User: The target is an Acidobacteriota protein containing the core domain of the adaptor ClpS: MAGTTLDTDIDRSAKDDLSKLYHVIILNDDDHTFEYVIEMLQAIFGLPYATALAHTVEADSTGSSIVFTTTLKEAEHKRDQIHAYGPDWRLPHSRGSVAALVERAK

The starting binder is this nanobody: EVQLVESGGGLVQPGRSLTLSCAASGSTFIGYFMGWYRQAPGKQRELVAAIAGSGTTYADSVKGRFTISRDNAKNSIYLQMNSLRPEDTALYYCARRLGLNTLADYWGQGTQVTVSS

In silico complex, binder last:
Amino acid sequence: MAGTTLDTDIDRSAKDDLSKLYHVIILNDDDHTFEYVIEMLQAIFGLPYATALAHTVEADSTGSSIVFTTTLKEAEHKRDQIHAYGPDWRLPHSRGSVAALVERAK
Amino acid sequence: EVQLVESGGGLVQPGRSLTLSCAASGSTFIGYFMGWYRQAPGKQRELVAAIAGSGTTYADSVKGRFTISRDNAKNSIYLQMNSLRPEDTALYYCARRLGLNTLADYWGQGTQVTVSS
């Protein structure tokens, strides 16, 4: 046992009340390829390819997909990262990012 | 014009296997999301399996039984269907898709799979 200050490293990761969680939700569109969405989800959320593909298919099939659930501030930060990801380079007419929103869980 | 032609459907007994094929003419599958969808009478069309880039996804009801594959040189995709069940009875469609929300979609005419004693 090294006697290092591990408590300070853990302190801020688990404080939030689980009853106050928020979903990050991506919305269907006609401006992005499947591969763009998969790559974006992997880059921002660290998702495995198969998980990112499943979310992409869900958004396409149902109109939206909940891709992450976390505290409000982190959810807003992740939404902002999605919006900053930019247009799809595979599509010459792509005008911007996938649309995302933050919604209270429950 | 892009055309997708499915084949390999038929009448089979439960527990048996079938392989569906989908060949494209007029265009290539490279760079596209390719999927097998199915529609039973009176039901909505549902995704069965998809292949995109280097990855695949499956409907929960077929995981472990069905396998999608792609042969870019033959401009074709395949669906290996093992351990078939009566609830797999449907018209099976191949689709070539690029992006979300029907962006540049093409669909085949379908091939019937019937699983019955």

Where do they meet?

Reply: The site spans target helices carrying Phe34, Leu53, Val57 and Asp60, the loop from Asn28 to Thr33, and Leu91. The binder's CDR3 follows that loop and reaches the helices, where CDR1, CDR2 and framework Leu47 also sit. Numbering is sequential along each chain. All structures and binding effects here are computed, not measured, and reflect a prediction model's assessment of the interface.

User: What does p.Gly99Phe do in CDR3?

Reply: It is predicted to be harmful. Glycine only grazes target His32, Thr33, Phe34 and Asp60, and the variant has no reliable placement. A ring may crowd this stretch of CDR3.

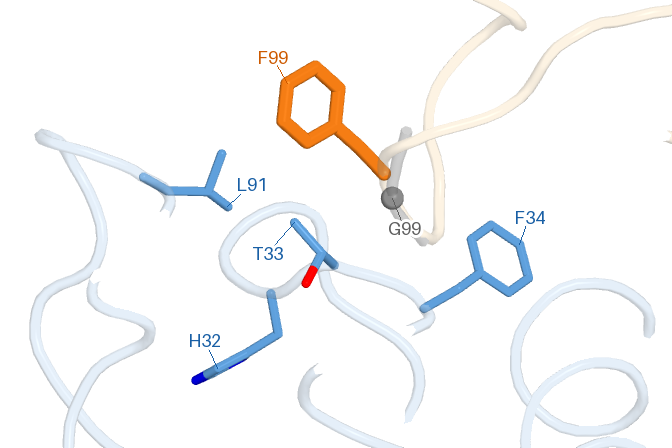
Binder p.Gly99Phe, old residue gray and new orange, with target His32, Thr33, Phe34 and Leu91 in blue. Each close-up shows one of several predicted models, with close polar atoms joined by dashes; the discussion ignores those that don't recur across predictions.

User: And p.Arg97Tyr, in the same loop?

Reply: This is predicted to be very damaging. Arginine lies against target Phe34 and forms a salt bridge with Asp60. Tyrosine leaves the docking uncertain, plausibly because it cannot supply that positive charge.

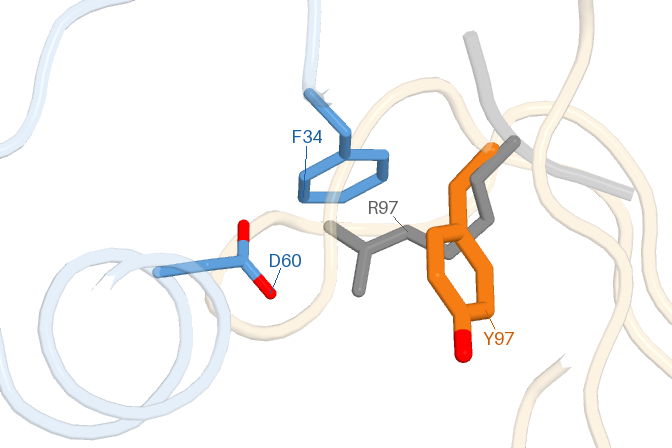
The p.Arg97Tyr variant overlaid on the earlier pose, with target Phe34 and Asp60.

User: What about p.Asn101Ile in CDR3?

Reply: It is predicted to be strongly harmful. Asparagine touches target Asp30, while its backbone hydrogen-bonds to Asp60. No dependable complex emerges with isoleucine, whose branching may restrict that backbone.

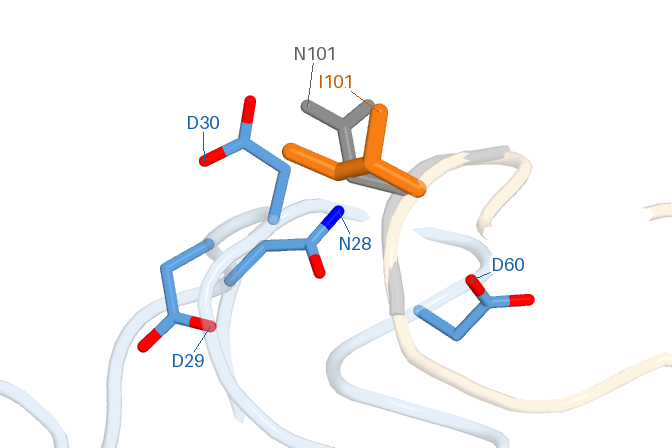
Binder p.Asn101Ile beside target Asn28, Asp29, Asp30 and Asp60.

User: How does p.Gly55Asp fare in CDR2?

Reply: Aspartate is predicted to be highly damaging. Glycine just brushes target Tyr49 and Leu53, a largely nonpolar surface that may disfavor a charge. The variant cannot be placed with confidence.

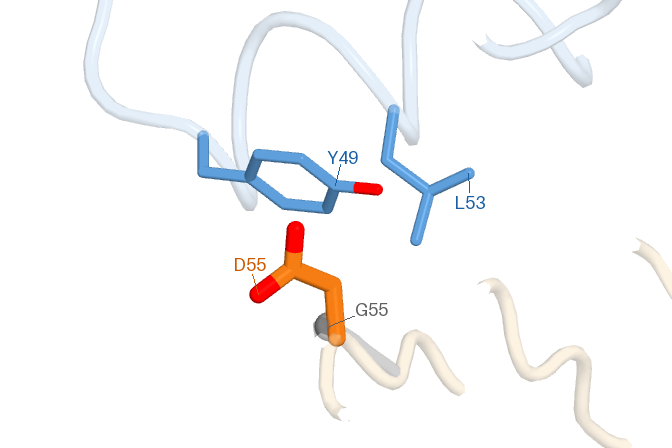
The p.Gly55Asp variant on the earlier pose, with target Tyr49 and Leu53.

User: And p.Gly55Glu?

Reply: That too is predicted to be very harmful, with the docking unresolved. A longer acid apparently suits target Tyr49 and Leu53 no better.

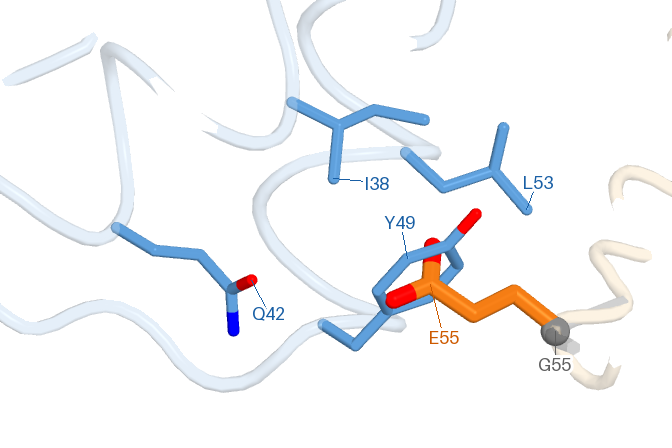
The p.Gly55Glu variant on the earlier pose, with target Ile38, Gln42, Tyr49 and Leu53.

User: What happens with p.Leu100Lys in CDR3?

Reply: The substitution is predicted to be severely damaging. Leucine nestles against target Asn28, Phe34 and Val37 and shares a backbone hydrogen bond with His32. Lysine yields no trustworthy arrangement, perhaps because burying its charge is costly.

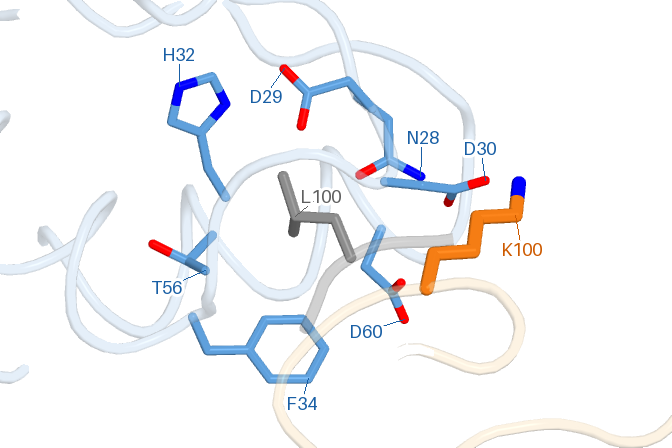
Binder p.Leu100Lys among target Asn28, Asp29, Asp30, His32, Phe34, Thr56 and Asp60.

User: Back in CDR2, what about p.Gly55Val?

Reply: Valine is predicted to be harmful, though less so than the acids. Its placement is also uncertain. Since an uncharged residue suffers too, glycine's small size or flexibility probably matters beside target Tyr49 and Leu53.

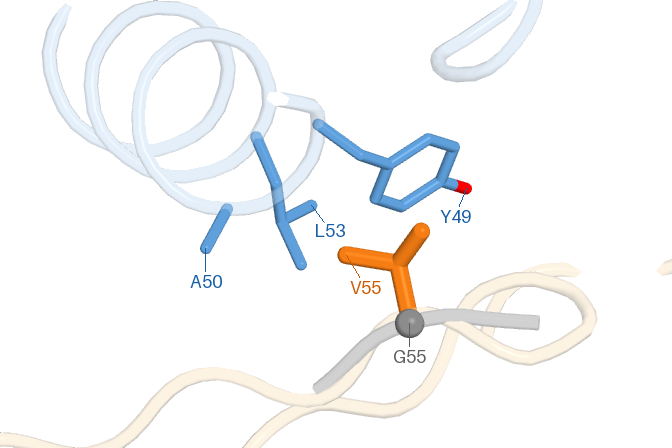
The p.Gly55Val variant on the earlier pose, with target Tyr49, Ala50 and Leu53.

User: And p.Leu98Ser in CDR3?

Reply: This variant is predicted to be very damaging. Leucine rests on target Thr33 and pairs its backbone with that of Phe34. Serine gives no settled pose, suggesting that leucine's packing helps hold the backbone in position.

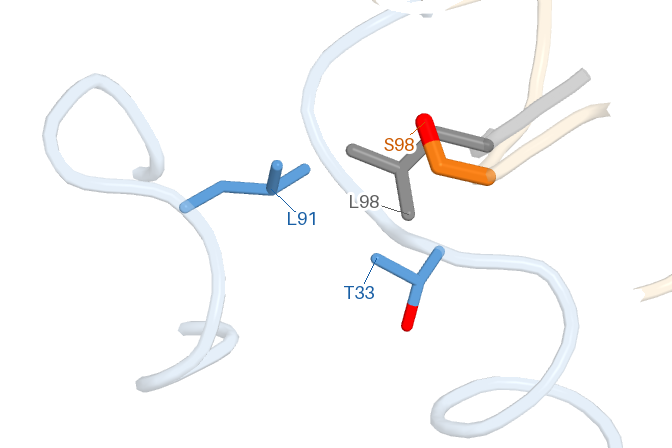
Binder p.Leu98Ser near target Thr33 and Leu91.

User: What does p.Phe33Tyr do in CDR1?

Reply: It is predicted to be strongly harmful. Phenylalanine contacts target Phe34, Leu53 and Val57, whereas tyrosine cannot be reliably placed. Its added hydroxyl may be too polar or bulky for that hydrophobic patch.

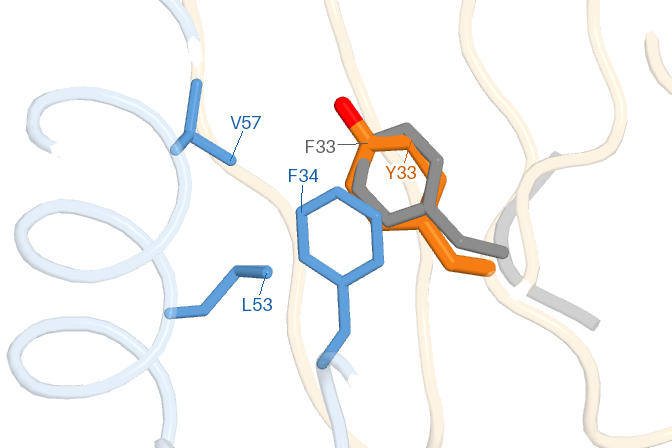
Binder p.Phe33Tyr with target Phe34, Leu53 and Val57.

User: How about p.Asn101Tyr?

Reply: Tyrosine here is predicted to be highly damaging. The docking becomes uncertain, possibly because a large ring fits poorly where asparagine meets target Asp30 and Asp60.

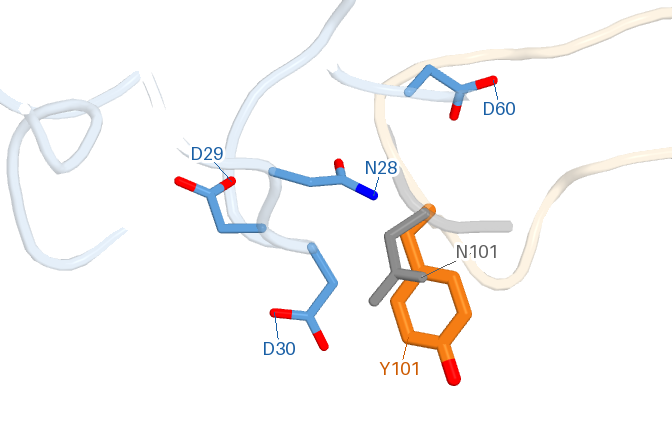
Binder p.Asn101Tyr beside target Asn28, Asp29, Asp30 and Asp60.

User: And p.Leu98Arg?

Reply: It is predicted to be harmful, less severely than serine. Arginine's hydrocarbon stem might partly replace leucine against target Thr33, but no dependable pose supports that idea.

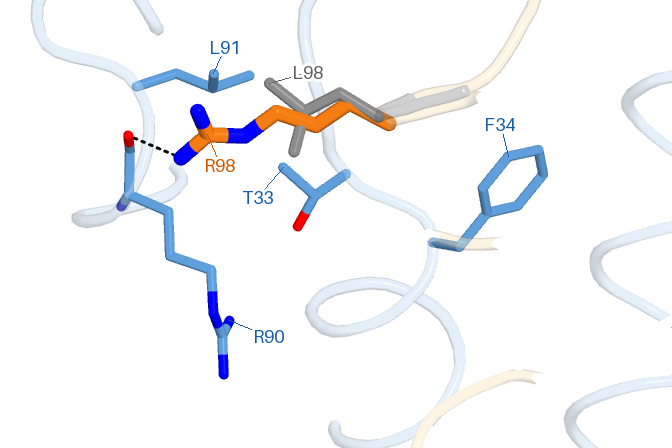
Binder p.Leu98Arg near target Thr33, Phe34, Arg90 and Leu91.

User: What about p.Gly99Pro?

Reply: Proline is predicted to be damaging. Glycine's light touch around target His32 and Thr33 gives way to an uncertain placement. Proline restricts the backbone and removes its amide hydrogen, either of which could disturb CDR3.

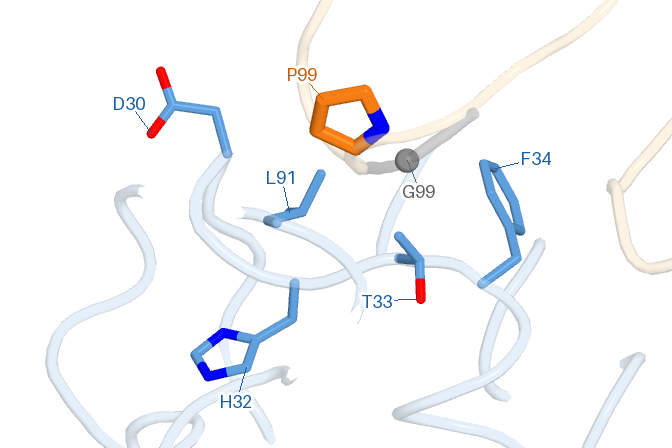
Binder p.Gly99Pro with target Asp30, His32, Thr33, Phe34 and Leu91.

User: And p.Ala52Met in CDR2?

Reply: This is predicted to be highly advantageous, and the variant replaces the start as the current lead. Alanine touches target Leu53 and hydrogen-bonds through its backbone to Tyr49. Methionine keeps both and also reaches target Phe34, Glu35 and Ile38, while binder Thr57 gains contact with target Val57. The long, flexible, nonpolar side chain probably fills space that alanine leaves empty.

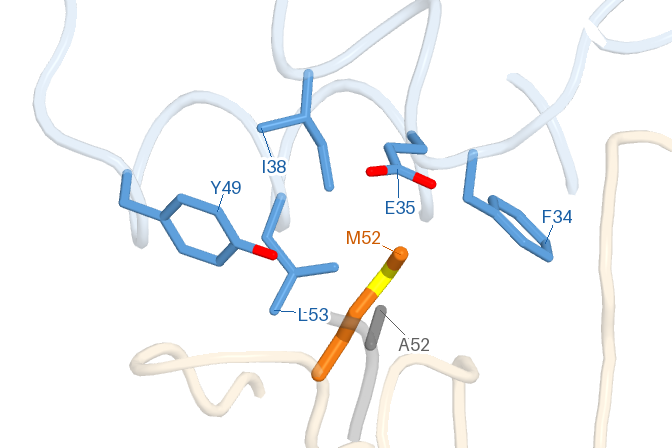
Binder p.Ala52Met among target Phe34, Glu35, Ile38, Tyr49 and Leu53.

User: With Met52 in the binder, what does p.Asn101Ile do?

Reply: It is again predicted to be very harmful. In the current lead, asparagine hydrogen-bonds to the backbone of target Asp29, besides meeting Asp30 and Asp60. Isoleucine lies against target Asn28, Asp29 and Asp30 and keeps the backbone bond to Asp60, but loses the bond to Asp29. Binder Leu103 also shifts from target Leu91 to Asp30. Nonpolar bulk seems ill suited to this polar loop.

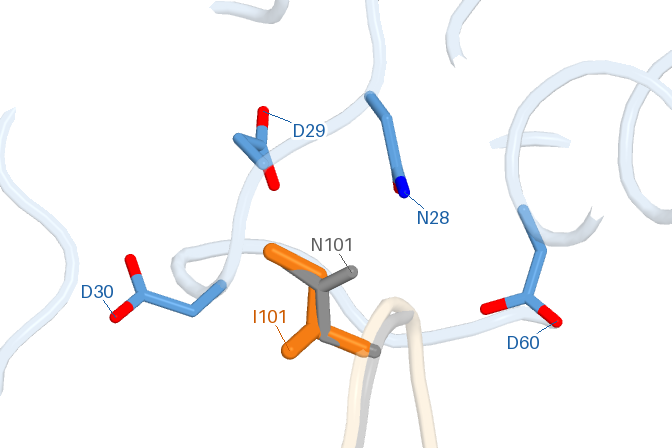
Binder p.Asn101Ile with target Asn28, Asp29, Asp30 and Asp60.

User: And p.Asn101Tyr on that lead?

Reply: This is predicted to be severely damaging. Tyrosine still touches target Asp30 but loses the hydrogen bonds to Asp29 and Asp60, and binder Leu100 loses contact with target Asp29. The ring may hold the loops apart.

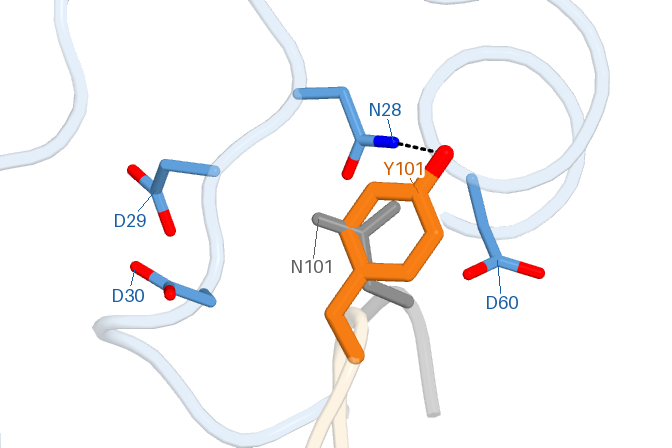
Binder p.Asn101Tyr with target Asn28, Asp29, Asp30 and Asp60.

User: What about p.Asn101Gly?

Reply: Glycine is predicted to be helpful, and joins Met52 in the current lead. It gives up asparagine's packing on target Asp30, but bonds backbone to backbone with Asp29 and retains the bond to Asp60. The backbone of binder Thr102 now hydrogen-bonds to target Asp30, and binder Leu103 meets target Thr33. Removing the side chain plausibly lets the main chain settle closer.

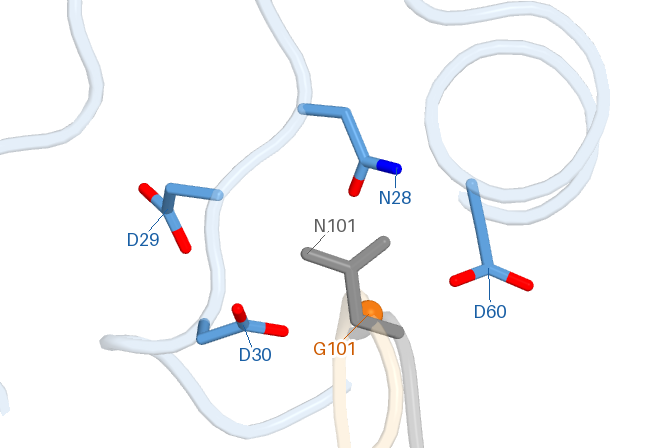
Binder p.Asn101Gly beside target Asn28, Asp29, Asp30 and Asp60.

User: How does p.Gly99His fare?

Reply: Against the current lead, it is predicted to be harmful. Where glycine makes only glancing contact, histidine presses on target Asp30, Thr33 and Leu91. Binder Leu100 trades target Asp29 for Thr56, binder Met52 loses target Leu53, and binder Thr102 loses its bond to target Asp30. As with phenylalanine and proline, replacing this glycine may distort the surrounding fit.

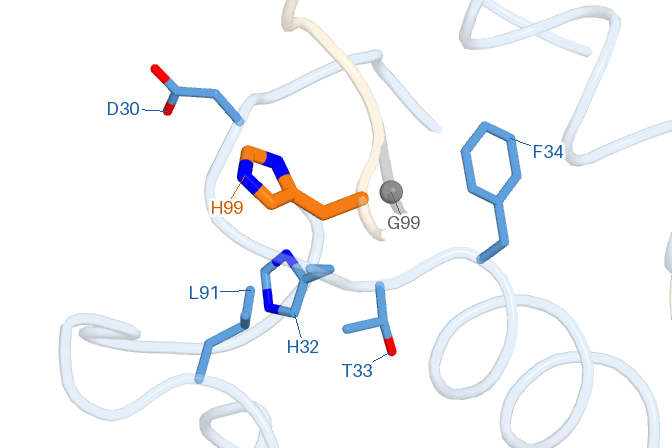
Binder p.Gly99His with target Asp30, His32, Thr33, Phe34 and Leu91.

User: And p.Leu100Phe?

Reply: It is predicted to be tolerated, with essentially no change, so the current lead keeps leucine. Phenylalanine preserves contacts with target Asp29, His32, Phe34, Val37 and Asp60, adding Asn28, Thr56 and Ala59. However, binder Gly101 and Thr102 lose their bonds to target Asp60 and Asp30, respectively, and binder Leu103 leaves target Thr33. Gains and losses appear to cancel.

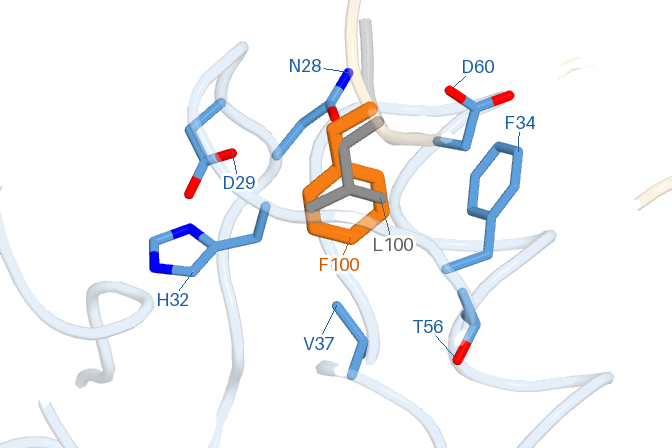
Binder p.Leu100Phe among target Asn28, Asp29, His32, Phe34, Val37, Thr56 and Asp60.

User: What does p.Phe33Leu do?

Reply: The substitution is predicted to be advantageous and enters the current lead. Leucine keeps contact with target Phe34 but gives up Leu53 and Val57, while binder Thr57 gains target Ala54. The contacts alone do not explain the improvement, though a smaller nonpolar residue might let its neighbors fit better.

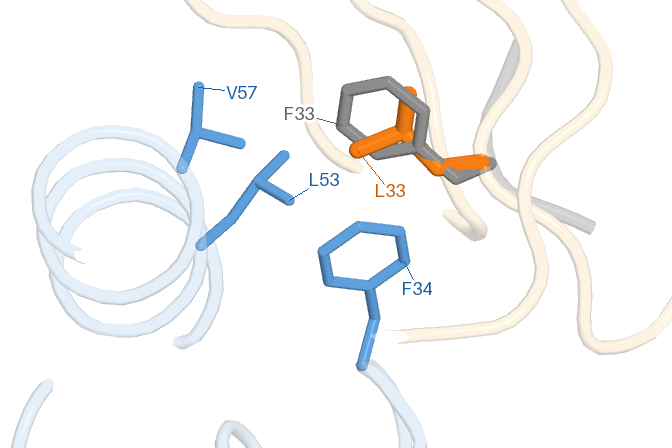
Binder p.Phe33Leu with target Phe34, Leu53 and Val57.

User: Which design is best overall?

Reply: The variant p.Phe33Leu/p.Ala52Met/p.Asn101Gly has a confidently modelled interface and is predicted to bind far better than the start. Its sequence is: EVQLVESGGGLVQPGRSLTLSCAASGSTFIGYLMGWYRQAPGKQRELVAAIMGSGTTYADSVKGRFTISRDNAKNSIYLQMNSLRPEDTALYYCARRLGLGTLADYWGQGTQVTVSS

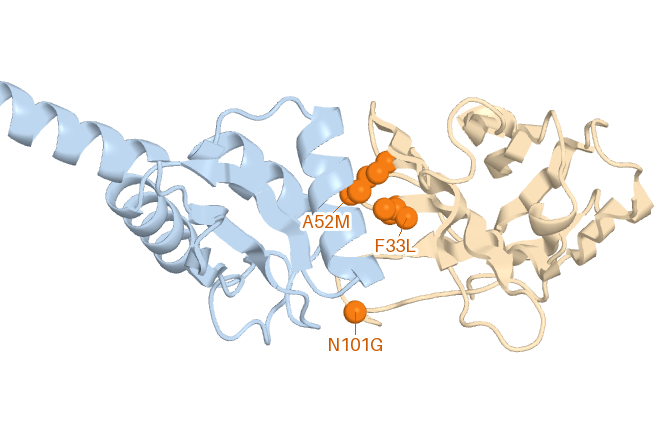
The whole final complex, target pale blue and binder pale orange, with the substituted positions as orange spheres.

User: What does this target want from a binder?

Reply: The predictions favor nonpolar side chains around target Phe34: a compact leucine at binder position 33, a long methionine at 52, and leucine or phenylalanine at 100. Binder Leu47 and Thr57 cover target Val57, while binder Leu98 and Leu103 rest on target Thr33.

For polar contacts, they favor binder Arg97 paired with target Asp60, and a CDR3 backbone free to hydrogen-bond along the target from Asn28 to Phe34, with glycine at binder positions 99 and 101.

They argue against replacing binder Gly55, Arg97 or Gly99, adding bulk at 101, putting tyrosine at 33, or introducing polar or charged side chains at 98 and 100. Extra packing is worth pursuing only if the neighboring backbone bonds are expected to survive.